# Designing a minibinder around a tryptophan on a sigma factor domain

A tryptophan sits on a helix at the target site, offering a broad aromatic face among mostly charged neighbours. The target is an RNA polymerase sigma factor 70 region 4 type 2 domain-containing protein from Actinomycetes, possibly just one domain of it, and the binder is a 91-residue minibinder. All structures and outcomes here are computed predictions, and none has been confirmed by experiment.

Target: MSRDTIRRHTSLPRDEWLTKKAAEREAILIYHDDEGHSWTQTAAHFGLHVDTVRRRARRARRDRAAADTHEDPQSST

Starting binder: SFYDFLKLIKEELQQEFAELRQFFKKSIALNEGESAAELREQAENMVNYTANDFLEEMMEDIEDEELKALIRQLVAQLAEEPIEELYELIQ

Computed backbone of the complex, before any changes:
């Protein structure tokens, strides 16, 4: 294989960082929506303000919904 | 309140930058062969990515253009020091 199988690019740390942040938002969503804890309990558990956990959960919900409706990106058939 | 909202923005973004600093420190320790110039570019890119992502999340449901401009200005101001802090990890 002449393709770059392991590359150190300026974007690789960005991808890892963004993936980490996305996983953290998903954990907040799971704790509240799936496990049934209150927003106050969720805020305390993650050590964040209630508005913060609500906002991050909202984004995780949007991301989850987008993944469900975009199993078939425009390039797929 | 408006005061509480701005304080939340500042505290939350500062926490994000603190986490980024720990992430970047680990990334430096795991990388081999990158020059100081390459690491500085990564630091600037990572701070800018973090700030822009934060802005998009905070402003998603805000329609008041004056408030959005204020938030952008605050975030830009808060992003200045983190770049220098990441530079210090390189040298």
């Amino acid at each position: 294989m002449s393709r770059d199988t392991i590359r150190r690019h300026t974007s690789l740390p960005r991808d890892e960082w963004l993936t980490k942040k996305a996983a953290e938002r998903e954990a907040i969503l799971i704790y509240h929506d799936d496990e049934g804890h209150s927003w106050t309990q969720t805020a305390a558990h993650f050590g964040l303000h209630v508005d913060t956990v609500r906002r991050r959960a909202r984004r995780a919900r949007r991301d989850r919904a987008a993944a469900d409706t975009h199993e078939d990106p425009q390039s797929s058939t | 309140s408006f005061y509480d909202f701005l304080k939340l923005i500042k505290e939350e973004l500062q926490q994000e930058f603190a986490e980024l600093r720990q992430f970047f420190k680990k990334s430096i320790a795991l990388n081999e062969g990158e020059s100081a110039a390459e690491l500085r570019e990564q630091a600037e890119n990572m701070v800018n990515y973090t700030a822009n992502d934060f802005l998009e999340e905070m402003m998603e449901d805000i329609e008041d253009e004056e408030l959005k401009a204020l938030i952008r200005q605050l975030v830009a101001q808060l992003a200045e020091e983190p770049i220098e802090e990441l530079y210090e990890l390189i040298q």

The tryptophan is the target's Trp17, with Pro13 and Arg14 nearby and Lys20, Lys21 and Glu24 further along. Another target helix presents Thr52 and a run of arginines: Arg55, Arg56, Arg58, Arg59 and Arg62. The binder meets these with its first two helices.

Edits always refer to the binder. Each candidate is made from, and compared with, the best design so far, called the reference.

## 1. F23W

The binder's Phe23, on helix 1, rests against the target's Pro13, Glu16 and Trp17. Enlarging it to tryptophan is predicted to be harmless, with no real gain, so the starting design remains the reference. The new ring keeps the target's Glu16 and Trp17 and trades Pro13 for Lys20. One large aromatic can apparently stand in for another here.

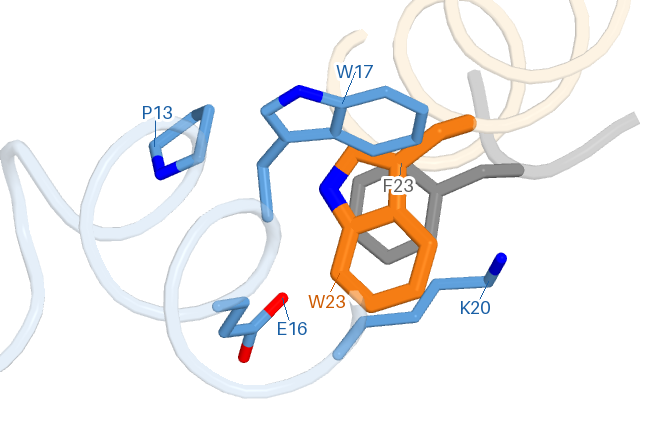
F23W beside the target's Pro13, Glu16, Trp17 and Lys20, with the old side chain in gray, the new one in orange and target residues in blue. Here and below, any dashes link polar atoms that lie close in one sampled model; the text counts only contacts that most of the models share.

## 2. E19R

On helix 1, the binder's Glu19 lies against the target's Trp17 and forms a salt bridge with Lys21, though it is also near the like-charged Glu24. Reversing its charge is predicted to be harmful, and the edit is dropped. The arginine pairs with the target's Glu24, but gives up Trp17 and Lys21 and comes close to Lys20 and Arg56. Those positive neighbours probably outweigh the new pairing.

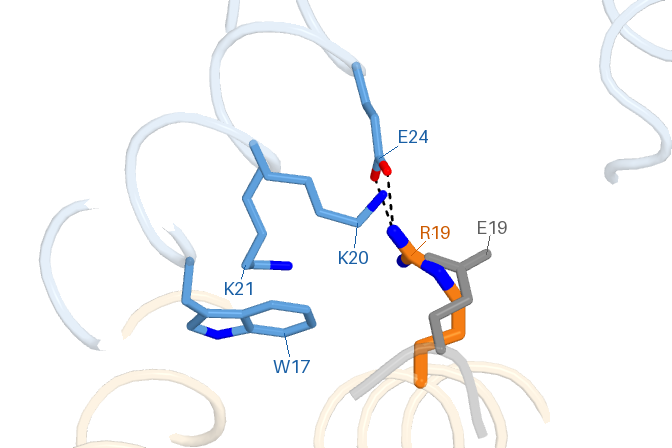
E19R with the target's Trp17, Lys20, Lys21 and Glu24.

## 3. F23R + G33Q

One edit replaces the binder ring that covers the target's Pro13, Glu16 and Trp17, and the other changes a loop glycine with no stable target contact. The pair is predicted to be very harmful and is discarded. No reliable bound arrangement emerges, so there are no new contacts to read. Losing the ring is the natural suspect, but this candidate cannot separate the edits.

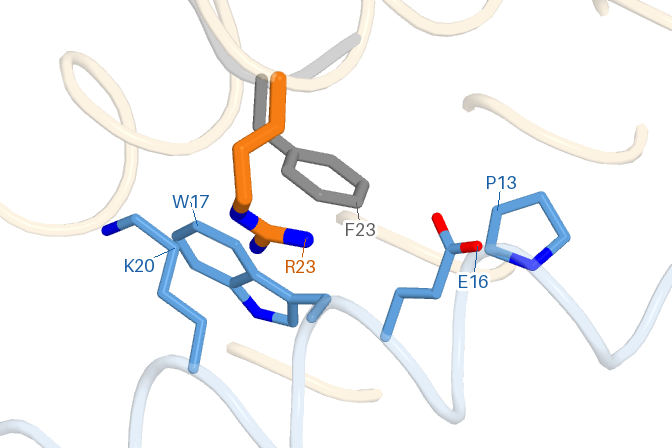
F23R, overlaid on the earlier design's pose, with the target's Pro13, Glu16, Trp17 and Lys20.

## 4. E41P

The binder's Glu41 is on helix 2 and has no lasting contact with the target. Proline here is predicted to be harmless, and the reference stays. It makes no steady contact either. Proline usually strains a helix, so a neutral interface result should not be read as reassurance about folding.

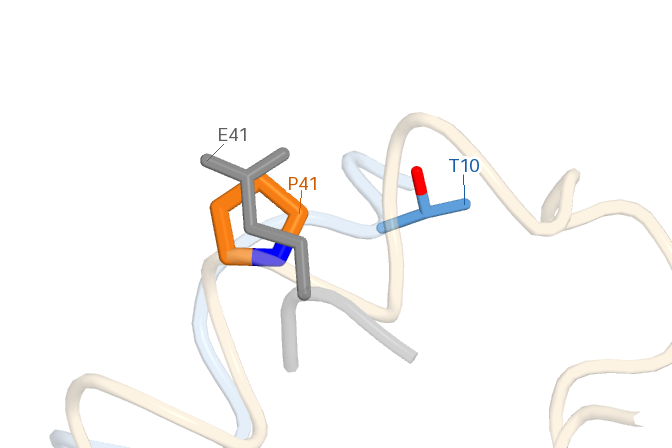
E41P with the target's Thr10.

## 5. E57D

The binder's Glu57, on helix 2, both leans on the target's Arg55 and forms a salt bridge with it. Shortening it by one methylene is predicted to be helpful, and this candidate becomes the reference. Aspartate still lies against Arg55, but its salt bridge goes to the target's Arg59. The shorter, less flexible side chain may hold the same charge in a better spot among the arginines.

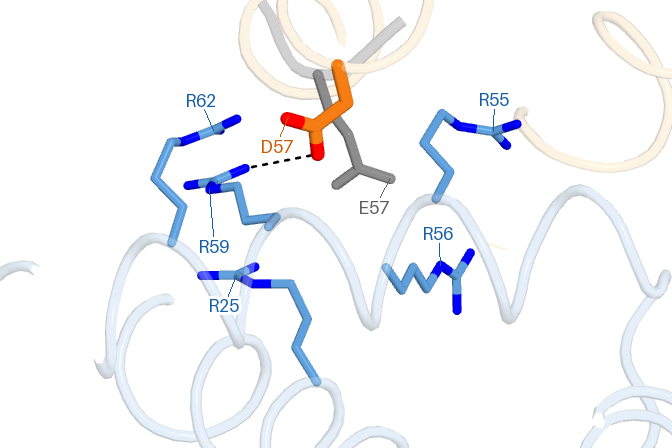
E57D among the target's Arg25, Arg55, Arg56, Arg59 and Arg62.

## 6. E12H

From helix 1, the binder's Glu12 nestles against the target's Thr52, hydrogen bonds to it, and forms salt bridges with Arg55 and Arg56. Histidine is predicted to be severely harmful and is not kept. It touches the target's His49 and retains none of the old contacts. A mostly neutral ring is presumably a poor substitute for a carboxylate that serves a hydroxyl and arginines at once.

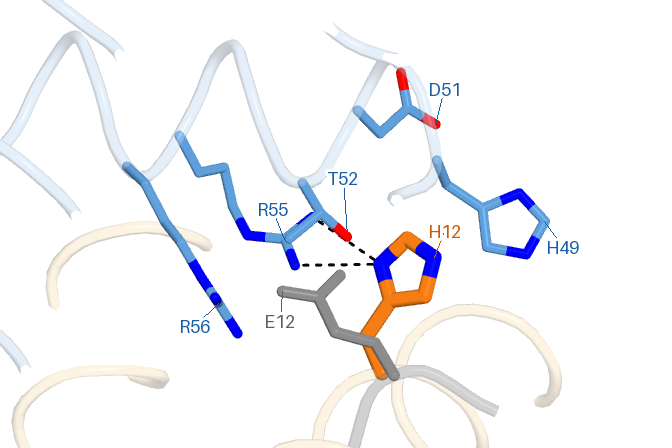
E12H with the target's His49, Asp51, Thr52, Arg55 and Arg56.

## 7. E19K

This edit returns to the binder's Glu19, which contacts the target's Trp17 and pairs with Lys21. The change is predicted to be harmful, leaving the reference in place. Lysine keeps the Trp17 contact and pairs with the target's Glu24, but loses the Lys21 bridge and sits near Arg56. Since arginine fares similarly, charge looks like the shared problem.

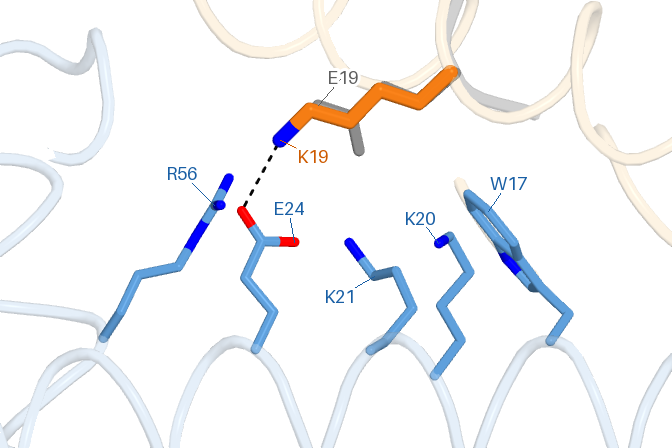
E19K with the target's Trp17, Lys20, Lys21, Glu24 and Arg56.

## 8. E16F + D53Q

Two binder acids change together: Glu16 on helix 1, which bridges to the target's Lys21 and Arg56, and Asp53 on helix 2, which bridges to Arg59. Removing them is predicted to be harmful, so neither edit is kept. The phenylalanine lies against the target's Lys21 and Arg56, while the glutamine only grazes Arg25 and Arg59. Neutral contact seems not to replace charge pairing, though the cost cannot be divided between the edits.

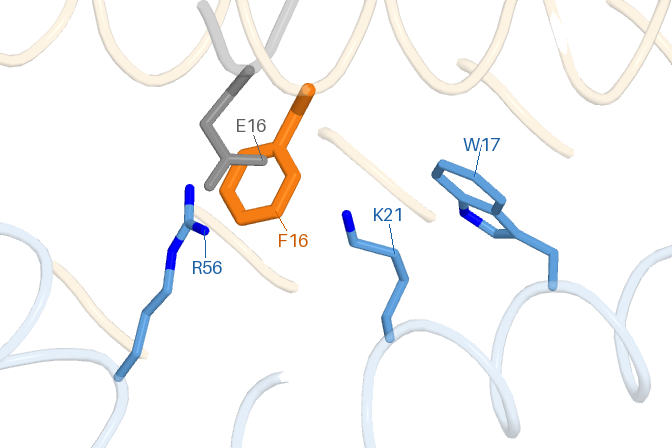
E16F with the target's Trp17, Lys21 and Arg56.

## 9. L20F + T50Y

Both binder positions meet the target's Trp17: Leu20 presses on it from helix 1, and Thr50 hydrogen bonds to it from helix 2. Making both aromatic is predicted to be harmful, and the reference is unchanged. Phenylalanine keeps the Trp17 contact, but tyrosine loses the hydrogen bond and merely brushes the target's Trp17 and Lys21. The added bulk may fit poorly around the tryptophan.

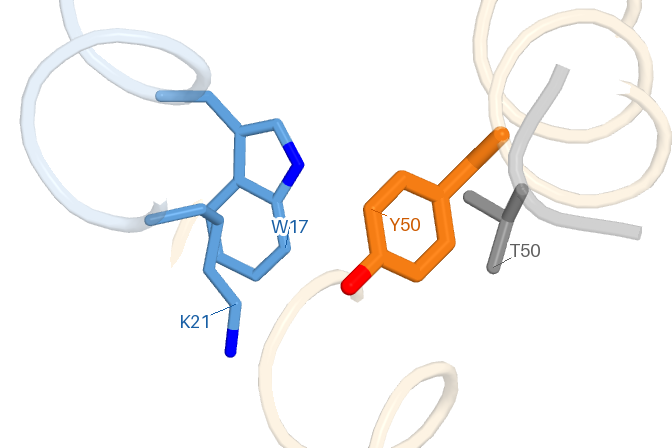
T50Y with the target's Trp17 and Lys21.

## 10. L20F + M58I

Here the binder's Leu20, against the target's Trp17, changes along with Met58, which lies against Arg55 from helix 2. This combination is predicted to be harmless and does not displace the reference. Each new side chain keeps its predecessor's partner. The hydrogen bond from the binder's Thr50 disappears without evident cost, suggesting that the previous candidate suffers more from the tyrosine itself than from L20F or the missing bond.

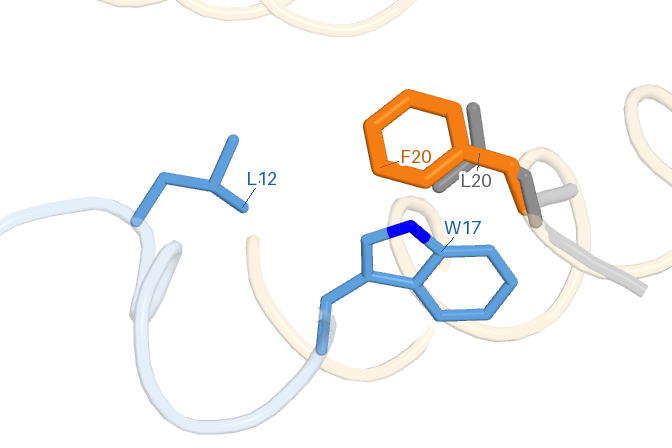
L20F with the target's Leu12 and Trp17.

## 11. F23R

The binder's Phe23, which covers the target's Pro13, Glu16 and Trp17, now becomes arginine with no accompanying edit. The effect is predicted to be very harmful, and the candidate is set aside. Again the binder finds no dependable placement, so G33Q is not needed for that collapse. A flexible, charged side chain probably cannot supply the nonpolar face that suits the target's proline and tryptophan.

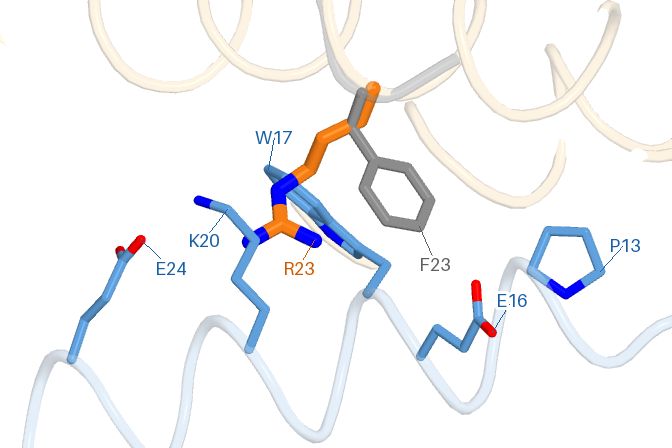
F23R, superimposed on the earlier design's pose, with the target's Pro13, Glu16, Trp17, Lys20 and Glu24.

## 12. E44R + Y49I

Both edits fall on the binder's helix 2, where Glu44 has no steady partner and Tyr49, in the current reference, touches the target's Leu18. Together they are predicted to be helpful, giving a new reference that also carries E57D. Isoleucine contacts the target's Arg14 as well as Leu18, and the binder's Met46 picks up Arg14 too. The new arginine has no stable contact. Snugger packing around position 49 is a plausible explanation, but neither edit is tested alone.

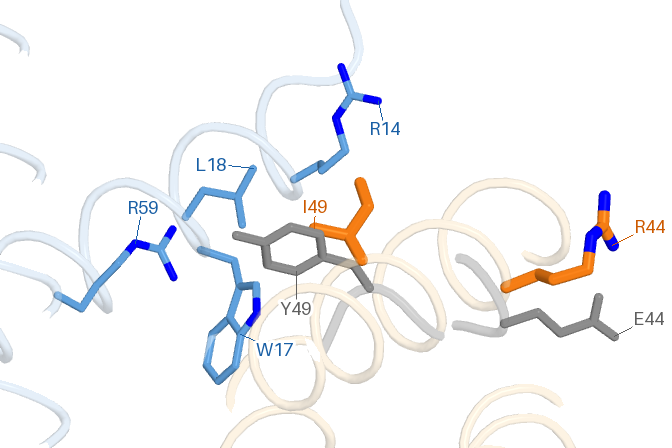
Y49I and E44R with the target's Arg14, Trp17, Leu18 and Arg59.

## 13. Q42L + T50I

On helix 2, the binder's Gln42 only skims the target's Pro13, and Thr50 hydrogen bonds to Trp17. Making both hydrophobic is predicted to be harmless, and neither edit is carried forward. Leucine settles against Pro13 and isoleucine against Trp17, while the binder's Met46 loses Pro13. The contacts seem to be exchanged more than improved, and the hydrogen bond again looks dispensable.

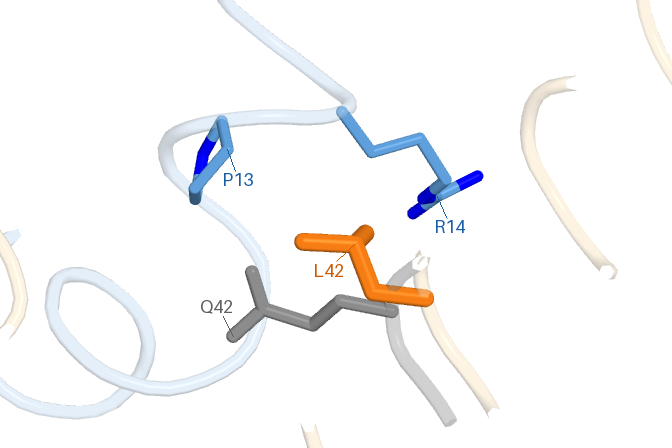
Q42L with the target's Pro13 and Arg14.

## 14. L8M + E12D

On helix 1, the binder's Leu8 touches the target's His49, while Glu12 engages Thr52, Arg55 and Arg56. Though chemically conservative, the pair is predicted to be harmful and is dropped. Methionine keeps the target's His49 and adds Asp51. Aspartate keeps the Thr52 packing and hydrogen bond but loses the arginine salt bridges. Insufficient reach at position 12 is the likely cause, although L8M may contribute.

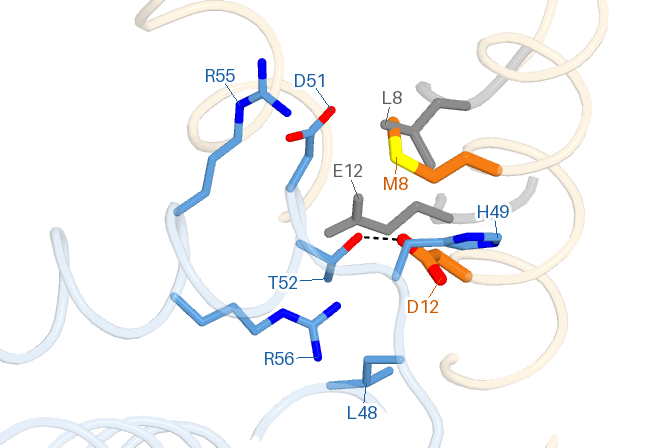
E12D and L8M with the target's His49, Asp51, Thr52, Arg55 and Arg56.

## 15. L30K + M58I

The binder's Leu30, on helix 1, has no consistent target contact, and Met58 rests on the target's Arg55. These edits are predicted to be harmless, so the reference holds. The lysine finds no steady partner and the isoleucine stays on Arg55. The binder's Phe23 and Gln42 gain packing against the target's Lys20 and Pro13, respectively, with no apparent benefit.

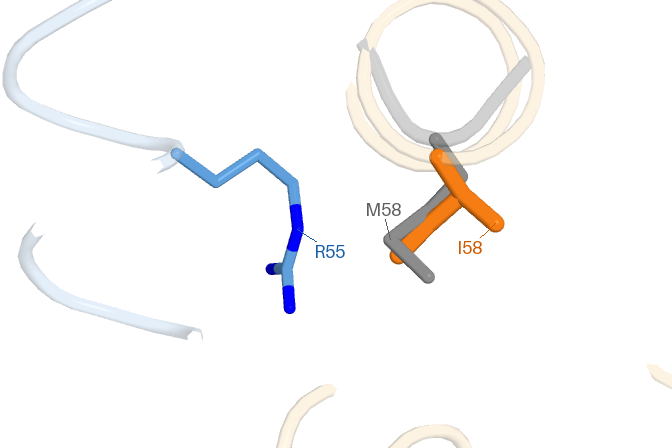
M58I with the target's Arg55.

## 16. M58I

This time the binder's Met58, beside the target's Arg55, is the only residue changed. Isoleucine alone is predicted to be harmless and is not adopted. It preserves the Arg55 contact, suggesting that either hydrophobic side chain can lie along the arginine equally well.

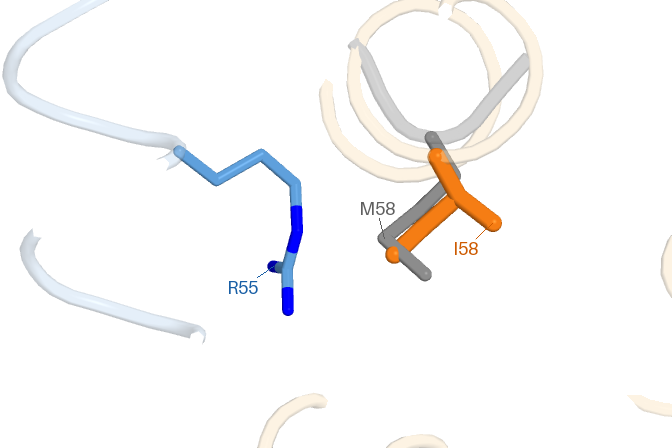
M58I beside the target's Arg55.

## 17. L20F + F23H

These helix 1 neighbours in the binder both touch the target's Trp17, with Phe23 also covering Pro13 and Glu16. Changing them together is predicted to be strongly harmful, and the reference stands. Both new rings keep the same partners, and the binder's Met46 loses Pro13, so the contacts hardly explain so large a drop. Because L20F is tolerated in candidate 10, suspicion falls on histidine, which is smaller and more polar than phenylalanine or tryptophan.

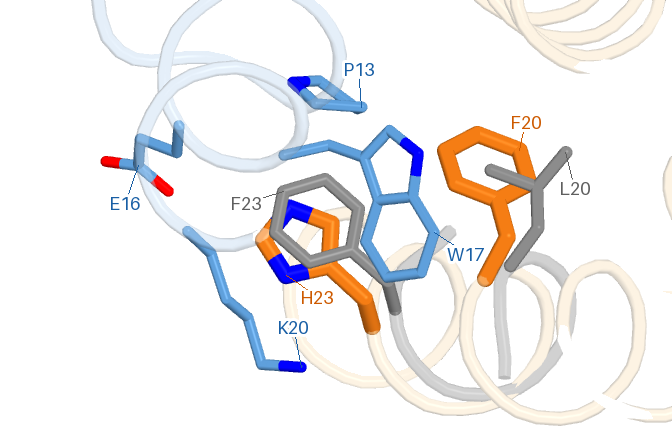
F23H and L20F with the target's Pro13, Glu16, Trp17 and Lys20.

## 18. E19K

In the present reference, the binder's Glu19 still lies against the target's Trp17 and bridges to Lys21. Lysine is once more predicted to be harmful and is left out. It keeps Trp17 and pairs with the target's Glu24, but sits near both Lys21 and Arg56. Repulsion in place of a salt bridge is again the likely reason.

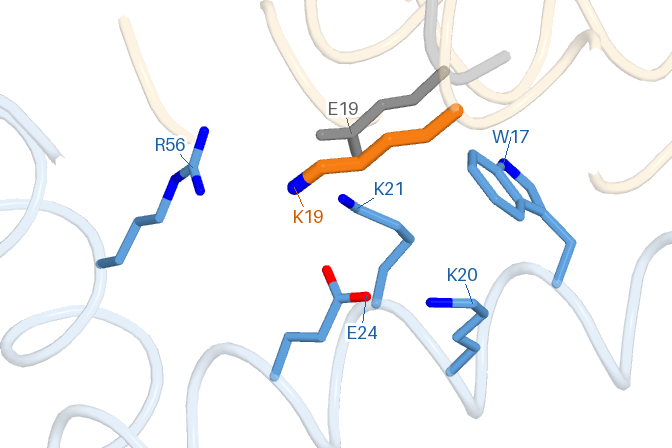
E19K among the target's Trp17, Lys20, Lys21, Glu24 and Arg56.

## 19. V47A

The binder's Val47, on helix 2, makes no regular contact with the target. Trimming it to alanine is predicted to be harmless, and the reference is retained. Alanine makes none either, which probably explains the lack of effect.

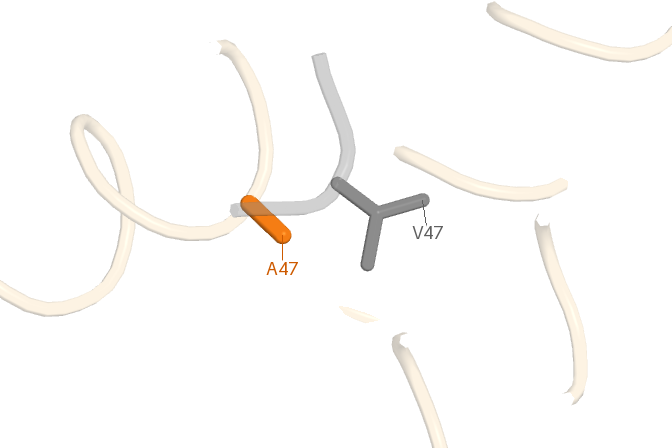
V47A, with no target residue near enough to be drawn.

## The final design and what the target wants

The best design is candidate 12, which carries E44R + Y49I + E57D. Its interface is modelled with confidence and is predicted to be far better than the starting one.

Final binder: SFYDFLKLIKEELQQEFAELRQFFKKSIALNEGESAAELREQARNMVNITANDFLEDMMEDIEDEELKALIRQLVAQLAEEPIEELYELIQ

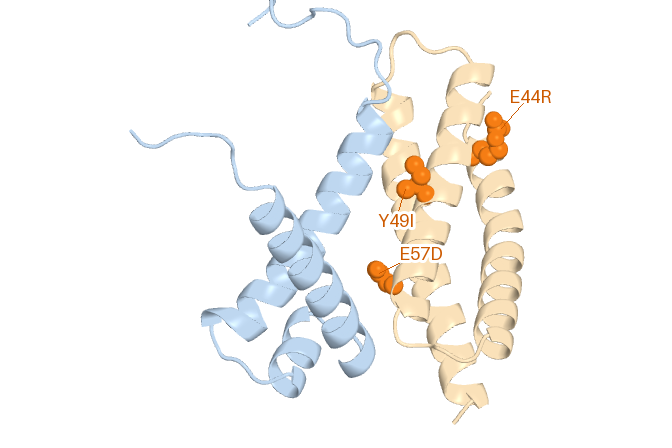
The final complex, with the target in pale blue, the binder in pale orange and the side chains that differ from the start as orange spheres.

The predictions favor a nonpolar cover over the target's Pro13, Arg14, Trp17 and Leu18. Binder position 23 needs a large hydrophobic aromatic, phenylalanine or tryptophan, supported by Leu20 and Met46. Isoleucine at binder position 49 is favored, at least alongside E44R. Position 50 accepts threonine or, with Q42L, isoleucine.

Around that patch, the predictions favor acids of the right length facing the target's basic residues. In the binder, Glu12 reaches the target's Thr52, Arg55 and Arg56, Glu16 pairs with Lys21 and Arg56, and Glu19 pairs with Lys21. The shorter aspartate is preferred at binder position 57, where it ends up bridging to the target's Arg59 and Arg62. The binder's Asp53, Glu60 and Asp61 also pair with the arginine run, though the last two are never varied. Methionine or isoleucine serves at position 58.

The binder changes the predictions disfavor are arginine at 23, a positive charge at 19, histidine at 12, and removing the acids at 16 and 53 together. Histidine at 23, aspartate at 12 and tyrosine at 50 also look best avoided, although each is seen only with a second edit.